# Interface changes in an antibody Fv against a Pseudoduganella response regulatory domain-containing protein

The starting Fv covered a charged surface of helices and loops on its target, a response regulatory domain-containing protein from Pseudoduganella. The light chain faced an arginine-bearing helix, the heavy chain met acidic residues and a tryptophan near the C-terminus, and both reached a central loop. All structures and binding effects described here came from computation rather than experiment.

Target: MAEQTMLLMEPEDMLRRTVSLTARSLGMSGIHEAATIPQARRLLCQRPYLGAVIAIDDPTQSGNVRDFTLVDEVREGQTACDAKMPIAVLTAHADAALIAALRGREVQRVILKPFRAKVLLEAFVALGVPDPATAPVGKWPRA

Starting design: VH: DVQLQESGPGLVKPSQSLSLTCTVTGYSIADIYQLNWIRQFPGNKLEWMGYITKSGRISYNPSLKSRISITRDTSKNQFFLQLNSVTTEDTATYYCAIRERNHLYWGQGTLVTVSA VL: DIVLTQSPTIMSVSPGEKVTLTCSASSSSEDAVMYWYQQKPGSSPKVWIYSTSYLASGVPARFSGSGSGTSYSLTISSMEAEDAASYFCLQKQRFSQTFGGGTKLELK

Co-folded model of the target and the binder:
Amino acid sequence: MAEQTMLLMEPEDMLRRTVSLTARSLGMSGIHEAATIPQARRLLCQRPYLGAVIAIDDPTQSGNVRDFTLVDEVREGQTACDAKMPIAVLTAHADAALIAALRGREVQRVILKPFRAKVLLEAFVALGVPDPATAPVGKWPRA
Amino acid sequence: DVQLQESGPGLVKPSQSLSLTCTVTGYSIADIYQLNWIRQFPGNKLEWMGYITKSGRISYNPSLKSRISITRDTSKNQFFLQLNSVTTEDTATYYCAIRERNHLYWGQGTLVTVSA
Amino acid sequence: DIVLTQSPTIMSVSPGEKVTLTCSASSSSEDAVMYWYQQKPGSSPKVWIYSTSYLASGVPARFSGSGSGTSYSLTISSMEAEDAASYFCLQKQRFSQTFGGGTKLELK
Repeated sequence: MAEQTMLLMEPEDMLRRTVSLTARSLGMSGIHEAATIPQARRLLCQRPYLGAVIAIDDPTQSGNVRDFTLVDEVREGQTACDAKMPIAVLTAHADAALIAALRGREVQRVILKPFRAKVLLEAFVALGVPDPATAPVGKWPRA
Repeated sequence: DVQLQESGPGLVKPSQSLSLTCTVTGYSIADIYQLNWIRQFPGNKLEWMGYITKSGRISYNPSLKSRISITRDTSKNQFFLQLNSVTTEDTATYYCAIRERNHLYWGQGTLVTVSA
Repeated sequence: DIVLTQSPTIMSVSPGEKVTLTCSASSSSEDAVMYWYQQKPGSSPKVWIYSTSYLASGVPARFSGSGSGTSYSLTISSMEAEDAASYFCLQKQRFSQTFGGGTKLELK
């Protein structure tokens, strides 16, 4: 029940608010918001999430400087979340180097800005659906 | 099925090094985000010793930092603990453990006794 | 340098009684994540409760977890014989993890 919630980390206030309002109008009610990395980290450590959409552009840098801090913290098991939690990233630019970096971090989707709110919300829905090809098989050590 | 098995000498002399291997079967450690060592003393107290991550980042318990080394060999599907300059206070059951999701999965444990 | 204190060290409880085990941290962290592990004699610890209040797979619904800041608890609504075990809390911080000293829960 509590794991049905998604996280959106997006520094731009109007974009973040637009996504949340659109999600509510479509009957989606489980999106928590953060504007900064420290805010997002606190949320990720307080409870597990079903998935996350994380902005990775560094607005203080020119060019294609990206910030993978939150993605890496989740993947390295530093939060309350499943280390394999589905993640999509938001960015204004994509190139081959970014795609390789995201594949190495098991990021499921790249969402390019500018985007329509429905594209982002469809990404949240897709993140919440288990991929049958990667469904757990076999038995981990006794829990 | 995924299994973790600790192996190594059960008896080590003081001032020597303790070396253990964790062998993982049924899953590739190249896909595991944290590979941990934990020990349990006589009297049941647990102590996290350290981990190595998928990207190779290492973190050690500060109380052990000068004596501990954790490494891995993904081609053998193994990861390793070395603890230098041991004393009788290092007598414990040693566990390897992995964090795949949001909690630890533990091996069977191996007792290491430090005695002259 | 976080210390987790679990009290009592040993607790004897009759079948059907409510059980509350506590875990107190010497300081709090906004980014700390709390776990509970169960260990029976001769076995390795197994995750029981993760992220303060979420039950691990296969854990009976009579278990619950709660807490915040420096104070956390594991509750069994009605003690059963199979619940006799040692219970350890774990606080995970960004680059470290700390275990409590454990509480041995015995059936009276």

Residues were numbered sequentially along each chain.

## Trial 1: light-chain Val33Asn and Arg94Thr

Light-chain Val33 rested against target Cys45, Thr79 and Ala80, while light-chain Arg94 formed a salt bridge with target Glu73 and lay against the like-charged Arg41. The variant was expected to be a much weaker binder than the starting design, which remained the running best. It could not be placed reliably on the target. A polar amide may have suited the valine's site poorly, but neither change was tested alone.

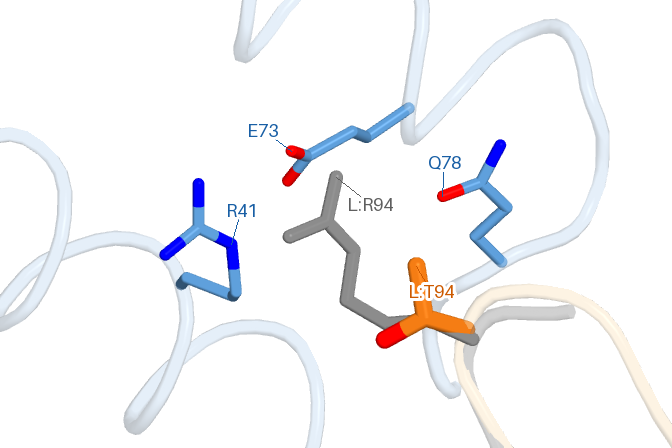
Light-chain Arg94Thr is overlaid on the earlier pose, with the old side chain gray, the new one orange, and target Arg41, Glu73 and Gln78 blue. The close-ups each come from a single predicted structure, whose polar contacts are dashed; the text counts only contacts that most of the models share.

## Trial 2: heavy-chain Asp31Asn and Asn102Ser

Heavy-chain Asp31 grazed target Lys84, and heavy-chain Asn102 skimmed target residues Ala80 to Ala83. Predicted binding was essentially unchanged, and the changes were not kept. Both new residues made similarly faint contacts, suggesting that little was at stake in these mild swaps.

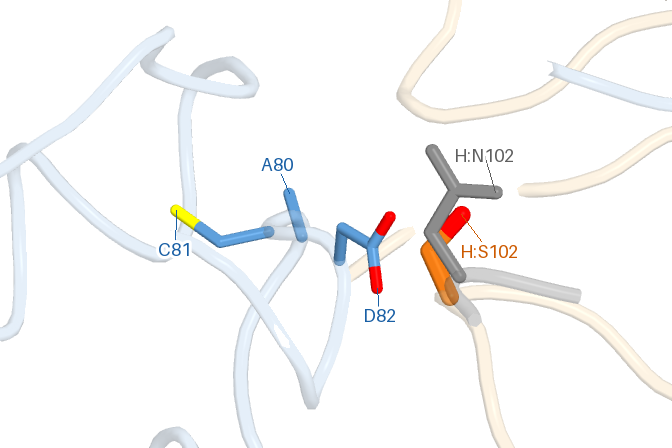
Heavy-chain Asn102Ser is shown beside target Ala80, Cys81 and Asp82.

## Trial 3: heavy-chain Glu100Val and light-chain Arg94Met

Heavy-chain Glu100 lay against target Lys84 and Trp140, forming a salt bridge with the lysine, and light-chain Arg94 paired with target Glu73. A far weaker binder was expected, so the running best stood. No dependable binding arrangement emerged. Hydrophobic side chains may have left target charges without partners, although each change's share was unknown.

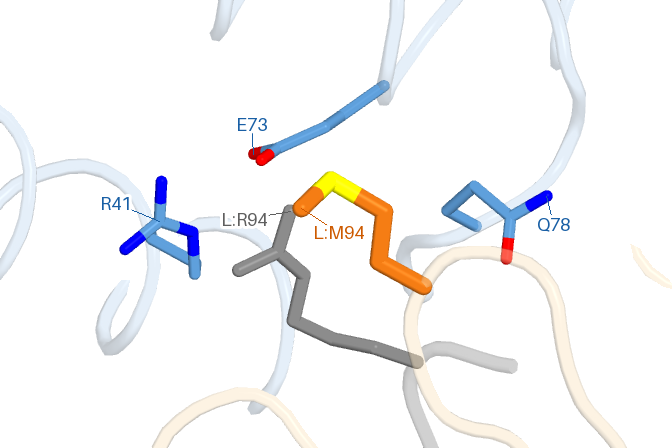
Light-chain Arg94Met appears with target Arg41, Glu73 and Gln78.

## Trial 4: light-chain Asp31Glu and Phe95Tyr

Light-chain Asp31 touched target Arg41 without forming a salt bridge, and light-chain Phe95 leaned on target Gln78. This variant was expected to be a stronger binder and became the running best. The glutamate formed a salt bridge with target Arg41, probably because its extra methylene brought the charge within reach. The tyrosine stayed against target Gln78 and added a hydrogen bond to it through its own backbone. Either change could have contributed.

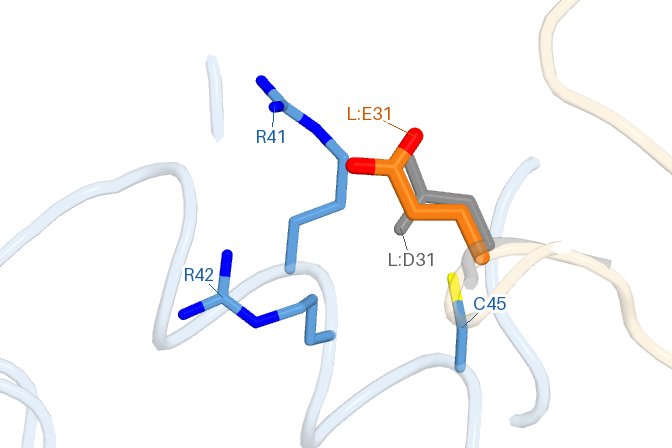
Light-chain Asp31Glu is shown with target Arg41, Arg42 and Cys45.

## Trial 5: heavy-chain Arg57Tyr and light-chain Tyr54Thr

Heavy-chain Arg57 made a salt bridge with target Glu76, and light-chain Tyr54 sat against target Pro48. The pair was expected to give a much weaker binder and was dropped. Its position on the target was uncertain, but losing the charge pair, the ring's contact with proline, or both was a plausible cause.

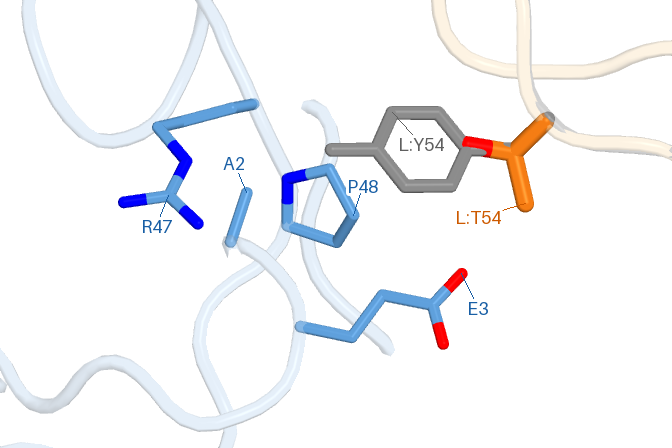
Light-chain Tyr54Thr is overlaid on the earlier pose near target Glu3, Arg47 and Pro48.

## Trial 6: heavy-chain Leu104Phe and light-chain Ser57Gln

Heavy-chain Leu104 and light-chain Ser57 brushed target Ala143 and Arg142, respectively. The result was expected to be a weaker binder and was not kept. Neither new residue held a contact, and the Fv shifted. Heavy-chain Val2, Tyr27 and Ile98 came away from target Trp140, while heavy-chain Lys54 gained a salt bridge with target Glu106. The bulkier phenylalanine may have disturbed the fit, though these contacts did not establish the cause.

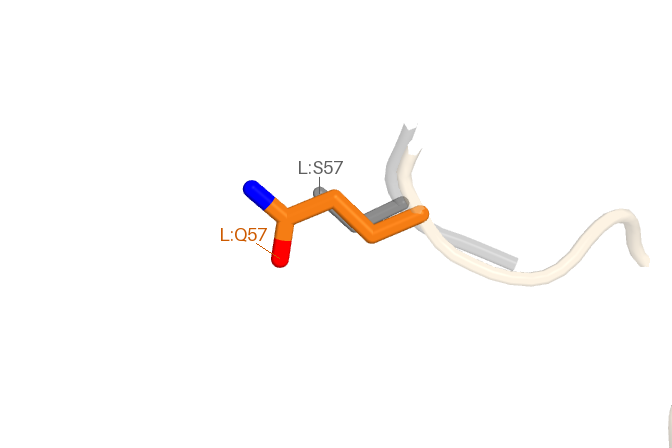
Light-chain Ser57Gln is shown with no target residue near enough to draw.

## Trial 7: heavy-chain Tyr27Ala and Tyr33Phe

Heavy-chain Tyr27 contacted target Trp140, while heavy-chain Tyr33 lay against target Arg75 and Ala83 and hydrogen-bonded to Glu106. The variant was expected to bind about as well as the running best, which was retained. The phenylalanine lost the hydrogen bond but touched all three target residues and Lys84. Target Trp140 lost its packing with heavy-chain positions 2, 27, 98 and 105. A new salt bridge between heavy-chain Lys54 and target Glu106 may have compensated.

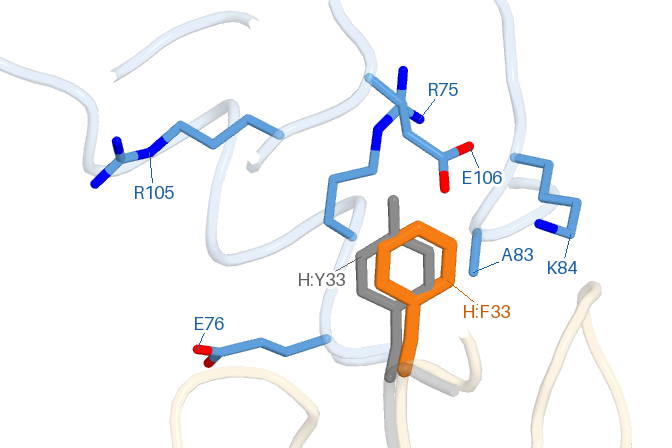
Heavy-chain Tyr33Phe appears among target Arg75, Ala83, Lys84 and Glu106.

## Trial 8: light-chain Glu31Asp and Gln93Glu

Light-chain Glu31 held the salt bridge with target Arg41, and light-chain Gln93 only just reached target Gln78. A weaker binder was expected, and both changes were discarded. The aspartate still touched target Arg41 but lost the bridge, and the new glutamate had no stable contact. This again suggested that length mattered at light-chain position 31, although the second change prevented a clean attribution.

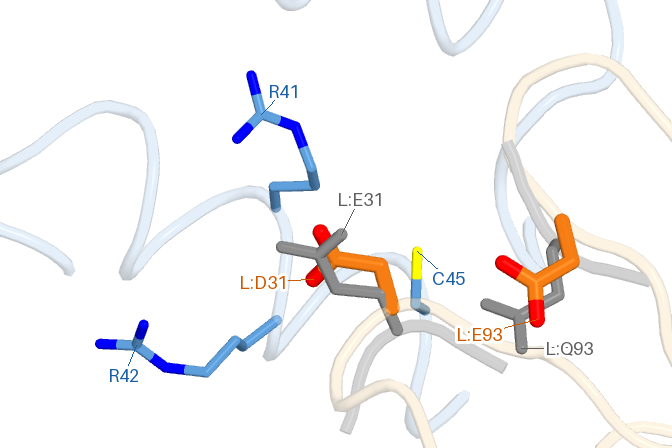
Light-chain Glu31Asp and Gln93Glu are shown with target Arg41, Arg42 and Cys45.

## Trial 9: heavy-chain Tyr27Thr and light-chain Arg94Gln

Heavy-chain Tyr27 rested on target Trp140, and light-chain Arg94 contacted target Glu73 and Arg41. Expected binding stayed level, leaving the running best in place. Neither replacement engaged the target steadily. Heavy-chain Val2 and Ile98 left target Trp140, and heavy-chain Ser55 lost its hydrogen bond to target Glu76, while heavy-chain Lys54 paired with target Glu106. That gain, with relief of repulsion from target Arg41, may have balanced the losses.

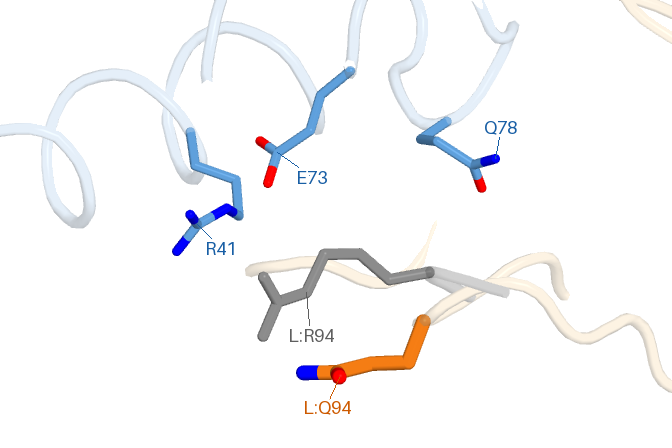
Light-chain Arg94Gln appears with target Arg41, Glu73 and Gln78.

## Trial 10: heavy-chain Arg101Ser and His103Phe

Heavy-chain Arg101 formed a salt bridge with target Asp82 and a backbone hydrogen bond with Ala83, while heavy-chain His103 grazed target Ala143. The variant was expected to be a comparable binder and was not adopted. The serine kept only faint contacts, the phenylalanine had no steady partner, and heavy-chain Arg99 no longer rested on target Gly77. Heavy-chain Lys54 again paired with target Glu106, possibly offsetting the lost bridge.

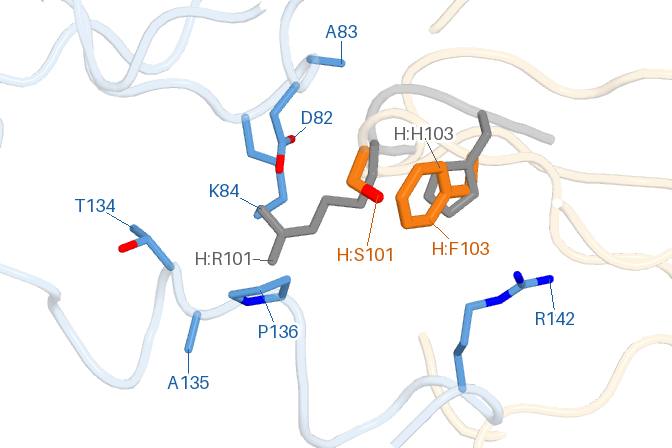
Heavy-chain Arg101Ser and His103Phe are shown with target residues including Asp82, Ala83 and Arg142.

## Trial 11: light-chain Tyr35Phe and Tyr50His

Light-chain Tyr35 and Tyr50 made marginal contact with target Thr79 and Pro48, respectively. This design was expected to be a far weaker binder and was set aside. The phenylalanine held no contact, and the histidine brushed target Cys45. Light-chain Arg94 no longer lay against target Arg41, while heavy-chain Ile32 reached target Trp140. These small differences did not explain so large an effect.

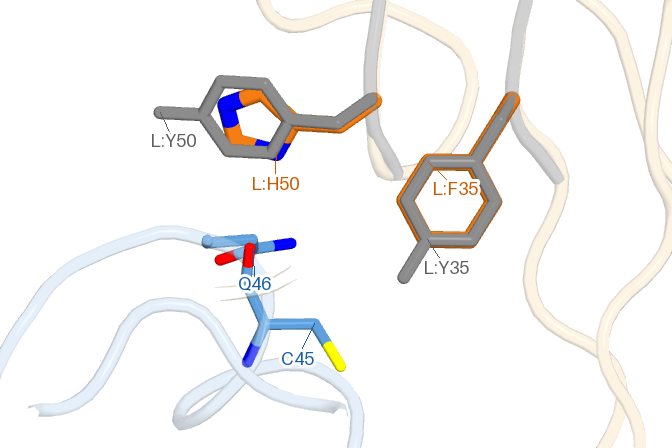
Light-chain Tyr50His and Tyr35Phe appear with target Cys45 and Gln46, with the old binder overlaid on the new pose.

## Trial 12: heavy-chain Glu100Phe and light-chain Glu31Gly

Heavy-chain Glu100 touched target Trp140 and paired with Lys84, while light-chain Glu31 paired with target Arg41. With both replaced, a much weaker binder was expected, and the running best stood. The complex could not be modelled with confidence. Removing two acids that faced basic target residues was a likely cause, and the added ring may also have fitted poorly.

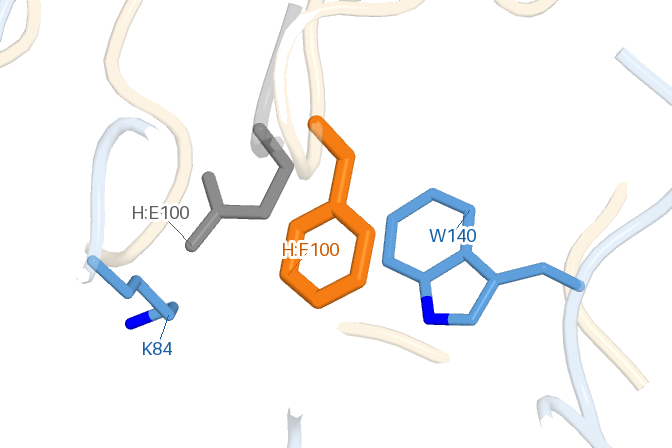
Heavy-chain Glu100Phe is shown beside target Lys84 and Trp140.

## Trial 13: light-chain Ser51Tyr and Lys92His

Light-chain Ser51 lightly touched target Pro48 and Ala80. Light-chain Lys92 hydrogen-bonded to the target backbone at Gly77 and Thr79 and lay along Gln78. The variant was expected to be a much weaker binder and was rejected. No trustworthy placement was found. A tyrosine may have been too large for the serine's space, but this trial could not separate the two changes.

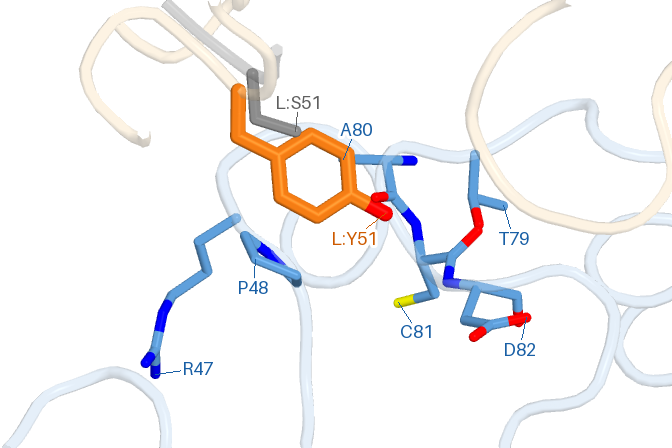
Light-chain Ser51Tyr is overlaid on the earlier pose near target Arg47, Pro48, Thr79 and Ala80.

## Trial 14: heavy-chain Leu104Tyr and light-chain Glu30Asn

Heavy-chain Leu104 skimmed target Ala143, and light-chain Glu30 formed a salt bridge with target Arg42. These changes were expected to yield a far weaker binder and were not carried forward. The new contacts could not be assigned reliably. The lost charge pair may have mattered, as may aromatic bulk at heavy-chain position 104, consistent with trial 6.

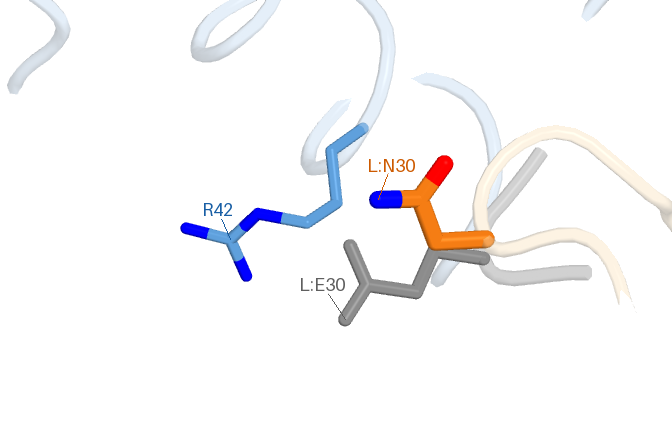
Light-chain Glu30Asn appears beside target Arg42.

## Trial 15: heavy-chain Arg99Leu and light-chain Lys92His

Heavy-chain Arg99 rested on target Gly77, and light-chain Lys92 engaged the target loop from Gly77 to Thr79. The combination was expected to be a stronger binder and became the running best.

The histidine kept the hydrogen bond to the target's Gly77 backbone and exchanged the Thr79 bond for one to Gln78. The leucine only brushed target Arg75, Glu76, Gly77 and Ala83. Heavy-chain Tyr33 settled against target Glu106, and heavy-chain Asn102 gained a hydrogen bond to the target's Ala80 backbone. Heavy-chain Glu100 lost its packing with target Lys84, and light-chain Val47 its contacts with target Ala143.

Replacing two long, positive side chains may have let the loop fit better, though neither change could be credited alone. The histidine's presence here pointed to light-chain Ser51Tyr as the likelier problem in trial 13.

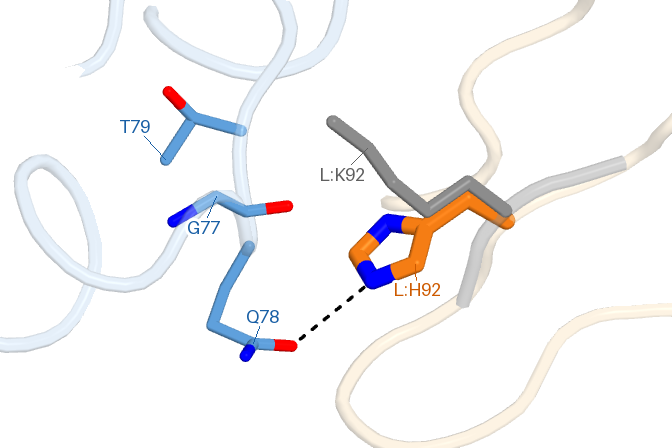
Light-chain Lys92His is shown with target Gly77, Gln78 and Thr79.

## The resulting design

The best design overall carried heavy-chain Arg99Leu and light-chain Asp31Glu, Lys92His and Phe95Tyr. It was expected to be a far stronger binder than the start, and its interface was modelled with confidence.

Final design: VH: DVQLQESGPGLVKPSQSLSLTCTVTGYSIADIYQLNWIRQFPGNKLEWMGYITKSGRISYNPSLKSRISITRDTSKNQFFLQLNSVTTEDTATYYCAILERNHLYWGQGTLVTVSA VL: DIVLTQSPTIMSVSPGEKVTLTCSASSSSEEAVMYWYQQKPGSSPKVWIYSTSYLASGVPARFSGSGSGTSYSLTISSMEAEDAASYFCLQHQRYSQTFGGGTKLELK

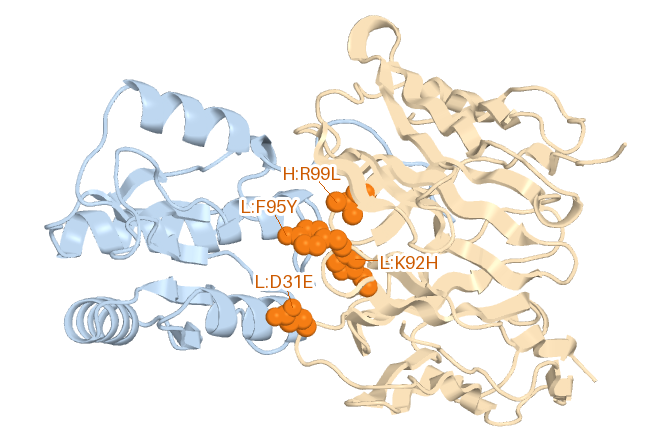
The whole final complex is shown with the target pale blue, the binder pale orange, and side chains that differ from the start as orange spheres.

## What the predictions favored

At the target's basic helix, the predictions favored acids with enough reach: light-chain Glu30 and Glu31 opposite target Arg42 and Arg41. Around the target loop from Gly77 to Ala80, they favored a compact, nonpolar light-chain Val33, an aromatic light-chain Tyr95, and a hydrogen-bonding light-chain His92 together with an uncharged heavy-chain Leu99. The best design also kept heavy-chain Arg57 paired with target Glu76, heavy-chain Glu100 against target Trp140, and light-chain Tyr54 on target Pro48.

Heavy-chain positions 27 and 101 tolerated smaller residues, and light-chain position 94 tolerated glutamine. Because changes came in pairs, the cautions were provisional. The predictions argued against aromatic bulk at heavy-chain 104 or light-chain 51, hydrophobic replacements for heavy-chain Glu100, shortening or neutralizing the two light-chain glutamates, and altering light-chain Tyr35 and Tyr50 together.